# Reading a nanobody interface on TusA, step by step

The target is the sulfurtransferase TusA: MLSPVTIAKEIDARGSFCPGPLMELIRTVRSAAVGDVIAVLSSDPGSVKDIPAWVAKANHELVALEDVGGDAKRFIVRKTH

The starting binder is a 120-residue nanobody: EVQLVESGGGLVQAGGSLRLSCAASGFDVSYYSMTWYRQAPGKEREWVAAILPGGLTTYADSVKGRFTISRDNSKNTVYLQMNSLKPEDTAVYYCNVLIEISGRILAEYWGQGTQVTVSS

This is the structural model for those sequences.
Amino acid sequence: MLSPVTIAKEIDARGSFCPGPLMELIRTVRSAAVGDVIAVLSSDPGSVKDIPAWVAKANHELVALEDVGGDAKRFIVRKTH
Amino acid sequence: EVQLVESGGGLVQAGGSLRLSCAASGFDVSYYSMTWYRQAPGKEREWVAAILPGGLTTYADSVKGRFTISRDNSKNTVYLQMNSLKPEDTAVYYCNVLIEISGRILAEYWGQGTQVTVSS
Repeated sequence: MLSPVTIAKEIDARGSFCPGPLMELIRTVRSAAVGDVIAVLSSDPGSVKDIPAWVAKANHELVALEDVGGDAKRFIVRKTH
Repeated sequence: EVQLVESGGGLVQAGGSLRLSCAASGFDVSYYSMTWYRQAPGKEREWVAAILPGGLTTYADSVKGRFTISRDNSKNTVYLQMNSLKPEDTAVYYCNVLIEISGRILAEYWGQGTQVTVSS
């Protein structure tokens, strides 16, 4: 059964350096409702390591990690608690 | 039609092992993050582990080192190998996927769940 979920916020952090994209994600997750899905775009290679690490440590869900061109990646995260 | 069917749950003594399976149909498990959640009676549903399309795995701190998520693309199936089981691992375990429909909308699918009971 299809249950639609809308991405509550998409953060464009391309052009920011580590830990900038992670810090934007953390701030956004803190203000989000439980169950919200948040996307962040980053072109910094450090984000490939620090965003998944933080999401796992915080016990949130890393829904997707997508290549979006220009060496940028899109991280989709769900706040679980 | 998208379906997720969990199996492999059961009763096991503390320290034991179980392997859960999530058989998927209607989509290719290699293209999406596949996630295990669990829910104990009277508690909120808890994220457990995920495997991303590229094979990256992530785990909740409470299961790290004891549980391993894996994928067999030829069977379109995701597994959760659970070792060193503890009574606090007792829960219904659910398989979950979020499939992107558009740039801002995801379709969410859950399996029916499989019961894991760990006795002391």

Nothing here is measured in a lab: a model predicts every structure, and its assessment of the interface decides each outcome. Numbering runs sequentially along each chain, with no antibody scheme applied. Target residues are identified as such, and all others belong to the binder.

The nanobody's CDR3 loop lies along the target's N-terminal stretch, where R104, L106 and E108 make backbone hydrogen bonds with target I7, V5 and S3. E100 and E108 form salt bridges with target R74 and R78. CDR1 and the framework meet the strand carrying target E61 and V63, while L56 and T58 in CDR2 rest on a helix at target P52 and A56.

Each step makes one or two substitutions in the parent, the best design so far, and is compared with it.

## 1. G54L+G103R

G54, in CDR2, has no steady contact, while G103, in CDR3, hydrogen-bonds to target R74 through its backbone. The pair leaves predicted binding about the same, so the parent stays.

L54 finds no lasting partner. R103 keeps the backbone bond and gains a salt bridge with target E10, but brings its positive charge near target R74. Hydrogen bonds from T35 to target E61 and from N96 to target R78 disappear, so gains and losses may cancel.

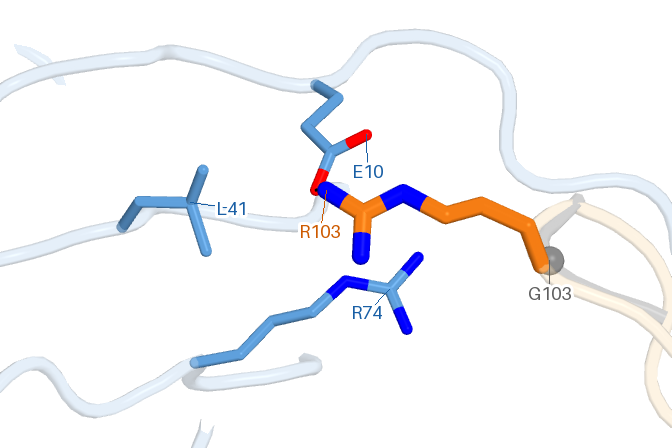
G103R near target E10, L41 and R74, with the old side chain gray, the new one orange and target residues blue. In every panel, a dashed line is a polar contact in that particular model; the description keeps to bonds found in a majority of the models.

## 2. G103R+R104L

G103 again starts with its backbone bond to target R74, and its neighbor R104 hydrogen-bonds to the backbone of target I7. This design is predicted to bind more tightly and becomes the parent.

R103 reaches target E10 as before. L104 preserves the backbone pairing and packs against target I7, although L56 loses target P52. Leucine plausibly suits the nonpolar isoleucine better than arginine does, but neither substitution is tested alone.

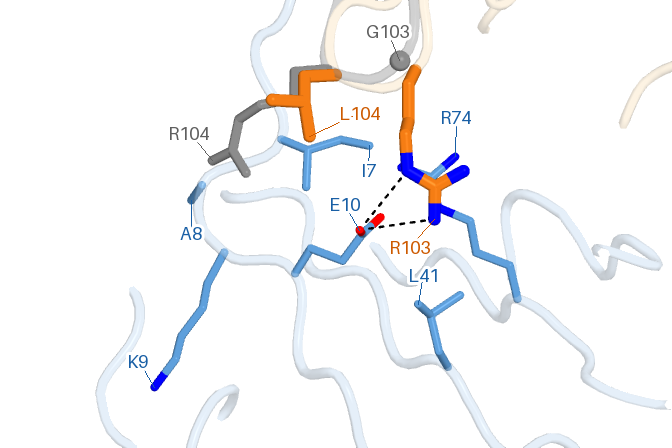
G103R+R104L beside target I7, E10 and R74.

## 3. I105T

I105, in CDR3, only grazes target P4, V5 and T6. With threonine here, the design comes out behind in the prediction and is set aside.

T105 grazes the same residues. Framework R45 now sits near the like-charged target R78, but the contacts offer no clear explanation for the loss.

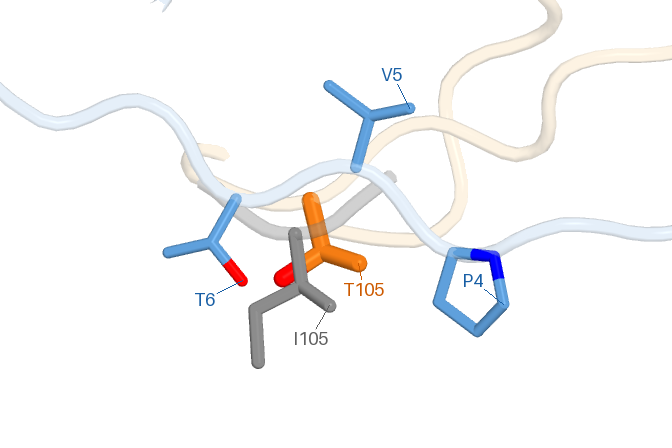
I105T alongside target P4, V5 and T6.

## 4. G54L

G54 still has no steady partner on the target. Changing it alone makes no real difference to the prediction, and glycine is retained.

L54 packs against target K73, and R45 again approaches target R78. The added contact apparently offers little net benefit.

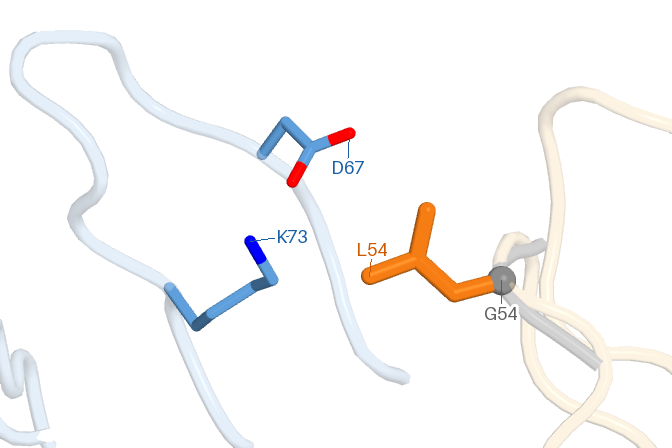
G54L near target D67 and K73, with the old binder overlaid on the new pose.

## 5. L52N+T58V

In CDR2, L52 packs against target L62 and T58 against target A56. The variant finishes level with the parent in the prediction and is not kept.

N52 lies against target L65 and hydrogen-bonds to target D67, while V58 meets target P52. W47 gains a bond to the backbone of target L62. R45 forms a salt bridge with target E61 but nears target R78, and Y37 loses its bond to target E61. Such a reshuffle could conceal opposing effects.

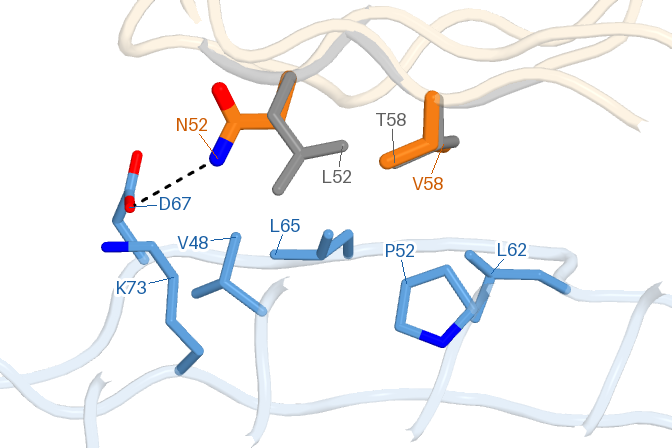
L52N+T58V among target P52, L62, L65 and D67, with the old binder overlaid on the new pose.

## 6. L52N+E100L

L52 rests on target L62. E100, in CDR3, forms a salt bridge with target R74 but lies close to the like-charged target E66. Predicted binding is much weaker, and the parent stands.

N52 stays on target L62, and L100 packs against target E66 and I76. The salt bridge is gone, as is Y37's bond to target E61. A hydrocarbon side chain may be a poor match for this charged patch, though L52N could share the cost.

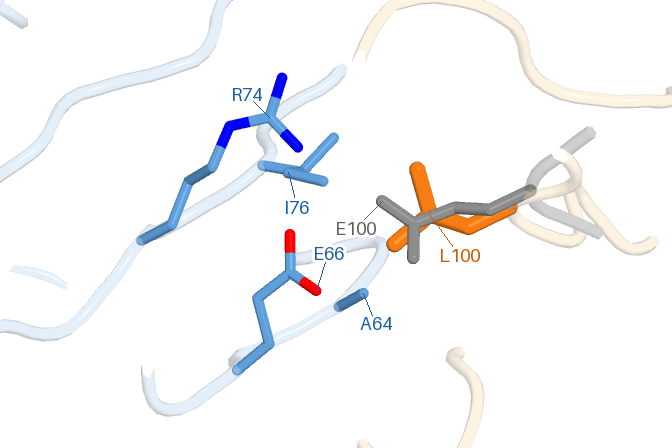
E100L near target E66, R74 and I76.

## 7. T57P+E100R

T57, in CDR2, makes no steady contact, and E100 sits between attraction to target R74 and repulsion from target E66. The pair comes out far ahead in the prediction, giving a new parent.

R100 reverses the arrangement: it forms a salt bridge with target E66 and packs against both residues, despite sharing a charge with target R74. R103 loses its backbone bond to that arginine. The long, positive side chain is the likelier source of the gain, but P57, which has no steady contact either, might help by stiffening its loop.

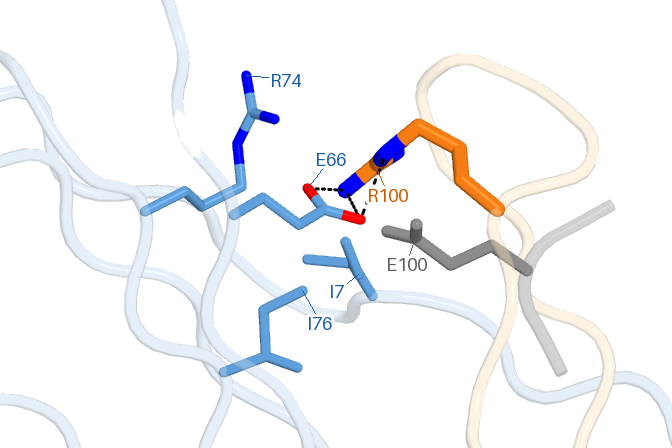
E100R beside target E66 and R74, with target I7 and I76 nearby.

## 8. T58V

In this parent, T58 only brushes target P52. The valine variant is predicted to bind more tightly and is carried forward.

V58 packs against the proline, and W47 gains a hydrogen bond to the backbone of target L62, while L52 leaves that residue. Valine has threonine's shape with a methyl in place of the hydroxyl, which probably suits the nonpolar ring. Its pairing with L52N, or the different parent, may have hidden this benefit in step 5.

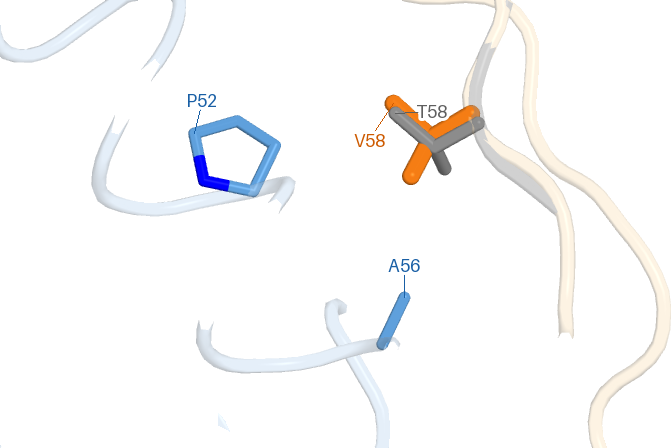
T58V near target P52 and A56.

## 9. P53V+R100L

P53, in CDR2, packs against target L65, while R100 contacts target E66 and R74. Replacing both puts the design far behind in the prediction, so neither change is kept.

V53 makes only glancing contact with target L65 and D67, and L100 hardly reaches target E66 or R74. R103 regains its bonds to target E10 and R74, evidently without compensating. Both the lost salt bridge and the looser CDR2 packing could matter.

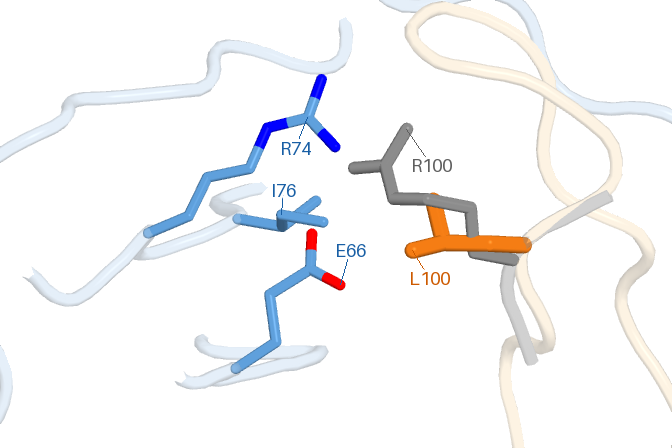
R100L near target E66, R74 and I76.

## 10. G54L

G54 has no steady contact in the current parent either. This time the leucine variant is predicted to bind more weakly, and it is dropped.

L54 makes no lasting contact, so the interface does not explain the decline. Glycine may allow a loop shape that matters more in this parent than in the parent of step 4.

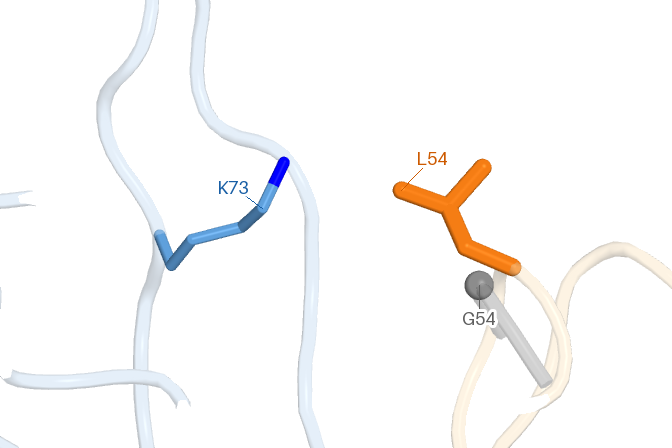
G54L in the vicinity of target K73.

## 11. G54L+R100L

G54 is free of steady contacts, whereas R100 holds its salt bridge with target E66 and leans on target R74. The prediction falls sharply, leaving the parent in place.

The nanobody shifts. L54 meets target L65, and L100 touches target E66 without any charge pairing. CDR1 rearranges along the target strand, and Y37 loses its bond to target E61. The drop exceeds that for G54L alone, which points to the loss of arginine as an added cost.

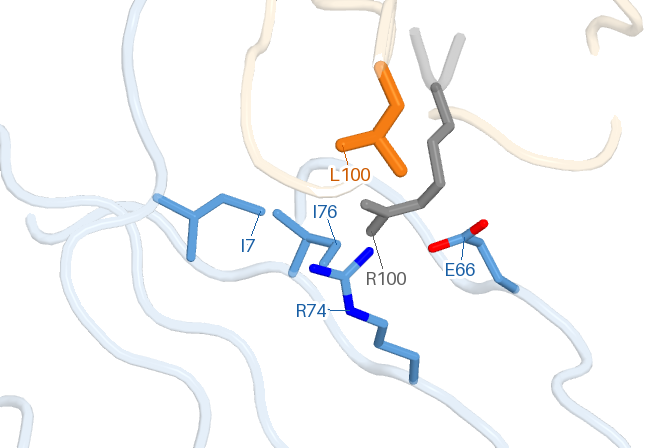
R100L among target I7, E66, R74 and I76.

## 12. L52N+I105T

L52 now packs against target L65, and I105 skims target P4, V5 and T6. Together the substitutions come out behind in the prediction and are discarded.

N52 keeps target L65 and hydrogen-bonds to target D67, while T105 remains peripheral. However, Y37 loses its bond to target E61, P53 leaves target L65, and L98 leaves target V5. These losses may outweigh the new polar contact, though neither substitution can be singled out.

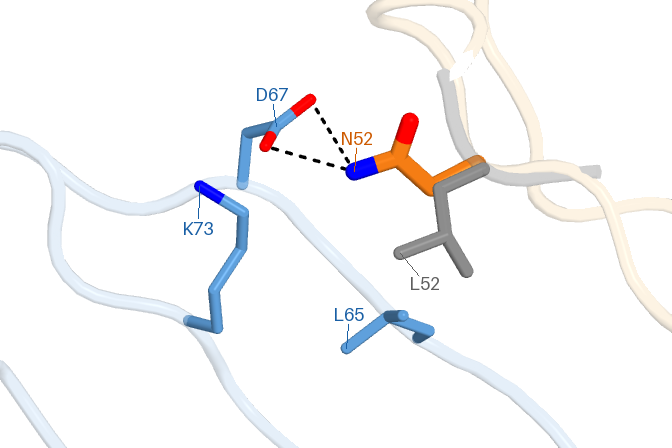
L52N near target L65, D67 and K73, with the old binder overlaid on the new pose.

## 13. R100G

This substitution removes the side chain that packs against target E66 and R74 and pairs with the glutamate. The design is predicted to bind far more weakly, so arginine stays.

G100 scarcely touches target E66. R103 recovers its bonds to target E10 and R74, and L52 returns to target L62, but these do not make up the difference. As a single change, this is the clearest evidence that R100 matters, probably through both charge and reach.

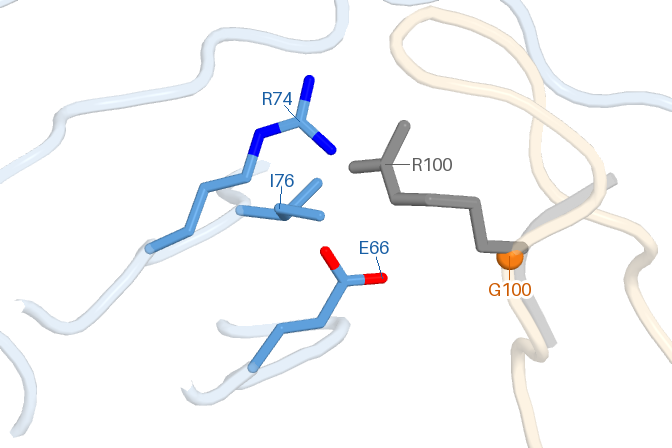
R100G near target E66, R74 and I76.

## 14. P53V+G54L

P53 rests on target L65, and the adjacent G54 has no steady partner. Changing both leaves the design well behind in the prediction, and it goes no further.

V53 still packs against target L65, L54 just brushes target K73, and L98 loses target V5. These modest changes hardly explain so large a drop. Proline restricts the backbone and glycine permits unusual angles, so the pair may shape a turn that valine and leucine cannot reproduce.

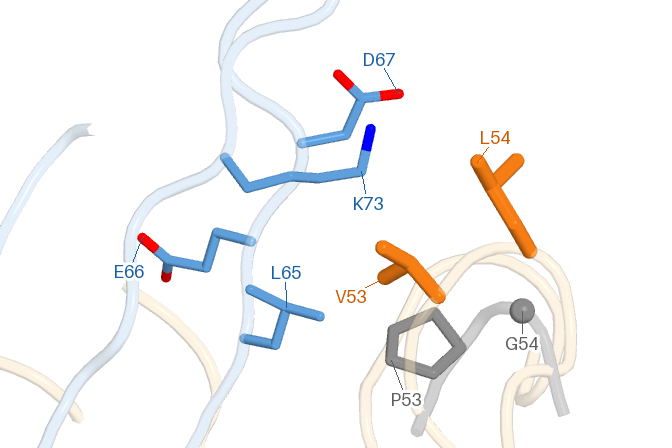
P53V+G54L near target L65, D67 and K73.

## 15. Y31A+I105T

Y31, in CDR1, has no steady contact, and I105 lightly touches target P4, V5 and T6. Predicted binding is essentially unchanged, and the parent is retained.

A31 also lacks a partner, while T105 packs against target P4. Threonine's cost in step 3 thus seems to depend on context, unless Y31A offsets it here.

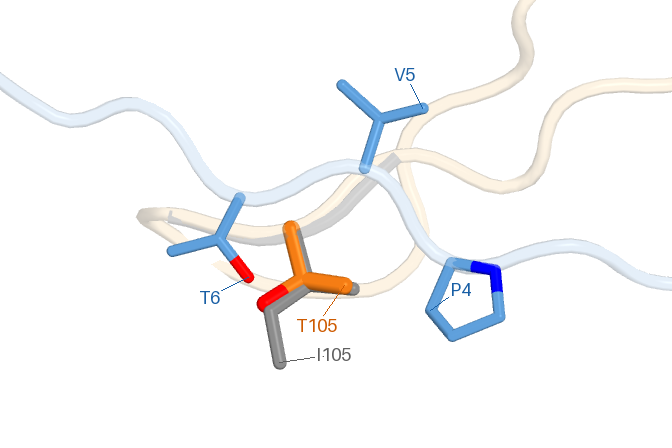
I105T next to target P4, V5 and T6.

## 16. L52N+R100L

L52 lies against target L65, and R100 spans target E66 and R74. The combination is predicted to bind much more weakly and is not adopted.

The binder changes position. N52 moves to target L62 and hydrogen-bonds to its backbone, while L100 packs only against target I76. S33 loses target A64 and L65, and Y37 loses target E61. Leucine at position 100 again accompanies a large loss, suggesting that nonpolar packing cannot replace the salt bridge.

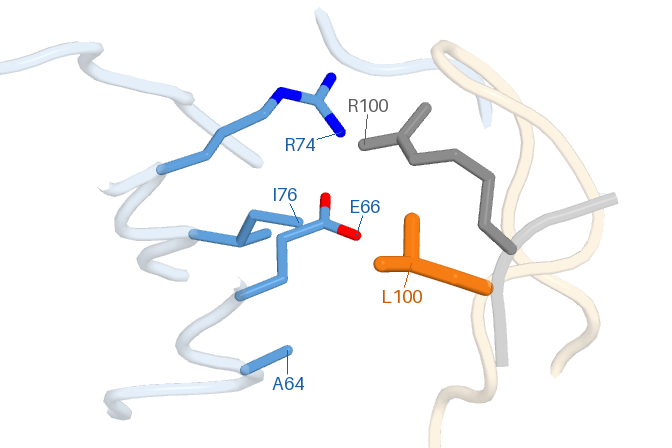
R100L among target A64, E66, R74 and I76.

## 17. L98V+L106F

In CDR3, L98 packs against target V5 and V63. L106 pairs with the backbone of target V5 and rests on target I7 and I76. The variant comes out far behind in the prediction, so both leucines remain.

The shorter V98 gives up target V5 and touches target V63 and A64. F106 keeps the leucine's contacts and adds target E66. Valine may leave a gap, or the aromatic ring may crowd the glutamate that R100 uses; this step cannot separate the two.

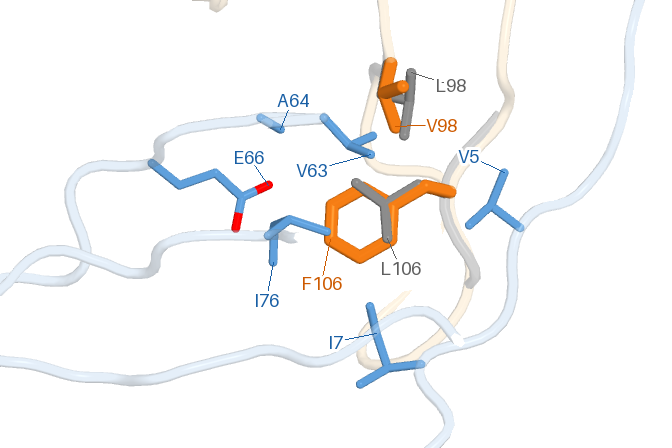
L98V+L106F among target V5, I7, V63, A64, E66 and I76.

## 18. L56P+V58P

L56 and V58 lie against the target helix, at V48 and P52 respectively. With two prolines, the design roughly ties the parent in the prediction and does not replace it.

P56 moves to target K49, and P58 keeps target P52. S33 and L52 gain packing on target L65 and L62, while Y37 loses its bond to target E61. The helix seems to accept more than one arrangement of compact nonpolar side chains.

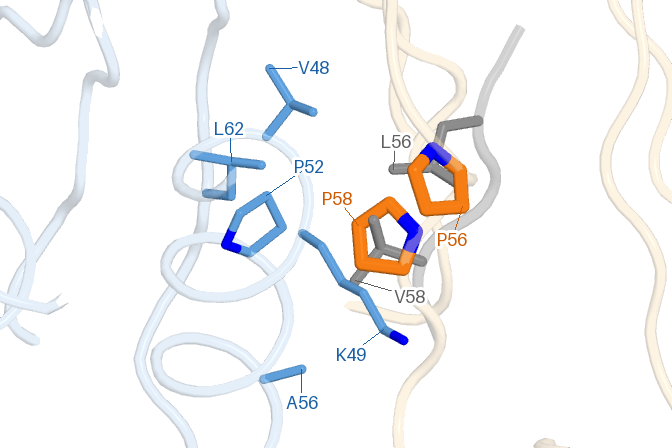
L56P+V58P near target V48, K49 and P52.

## What TusA wants from a binder

The best design overall is the one from step 8, carrying T57P+T58V+E100R+G103R+R104L: EVQLVESGGGLVQAGGSLRLSCAASGFDVSYYSMTWYRQAPGKEREWVAAILPGGLPVYADSVKGRFTISRDNSKNTVYLQMNSLKPEDTAVYYCNVLIRISRLILAEYWGQGTQVTVSS

It is predicted to bind far more tightly than the start, and its interface is modelled with confidence.

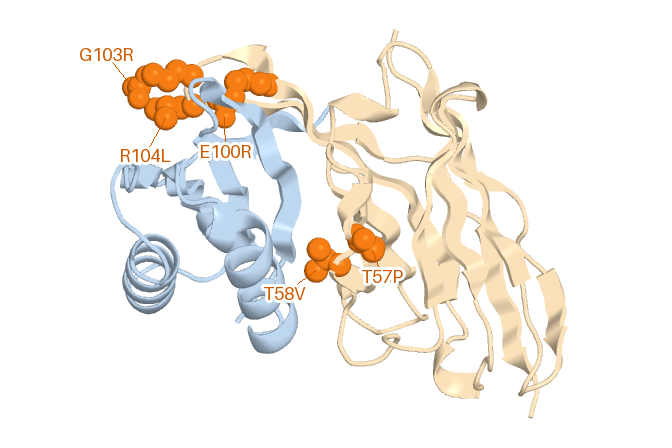
The whole final complex, with the target pale blue, the binder pale orange and side chains that differ from the start as orange spheres.

The predictions favor a CDR3 that pairs backbone to backbone with target S3, V5 and I7, supported by leucines at 98, 104 and 106 against target V5, I7, V63 and I76. At position 100 they favor arginine, long and positive, reaching target E66. E108's salt bridge with target R78 and the contacts of Y37, R45 and W47 around target E61 complete the polar interface, although those positions are never varied.

In CDR2, the predictions favor a compact nonpolar residue such as valine at 58 against target P52, with L52 and P53 on target L65 and glycine left at 54. P57 and R103 arrive alongside other substitutions and have no steady contact in the final model, so their own value is uncertain.

The changes to avoid, by these predictions, are leucine or glycine at 100, replacing P53 and G54 together, and the L98V+L106F pair. G54L, L52N and I105T never appear in a design that comes out ahead, even when they add a contact.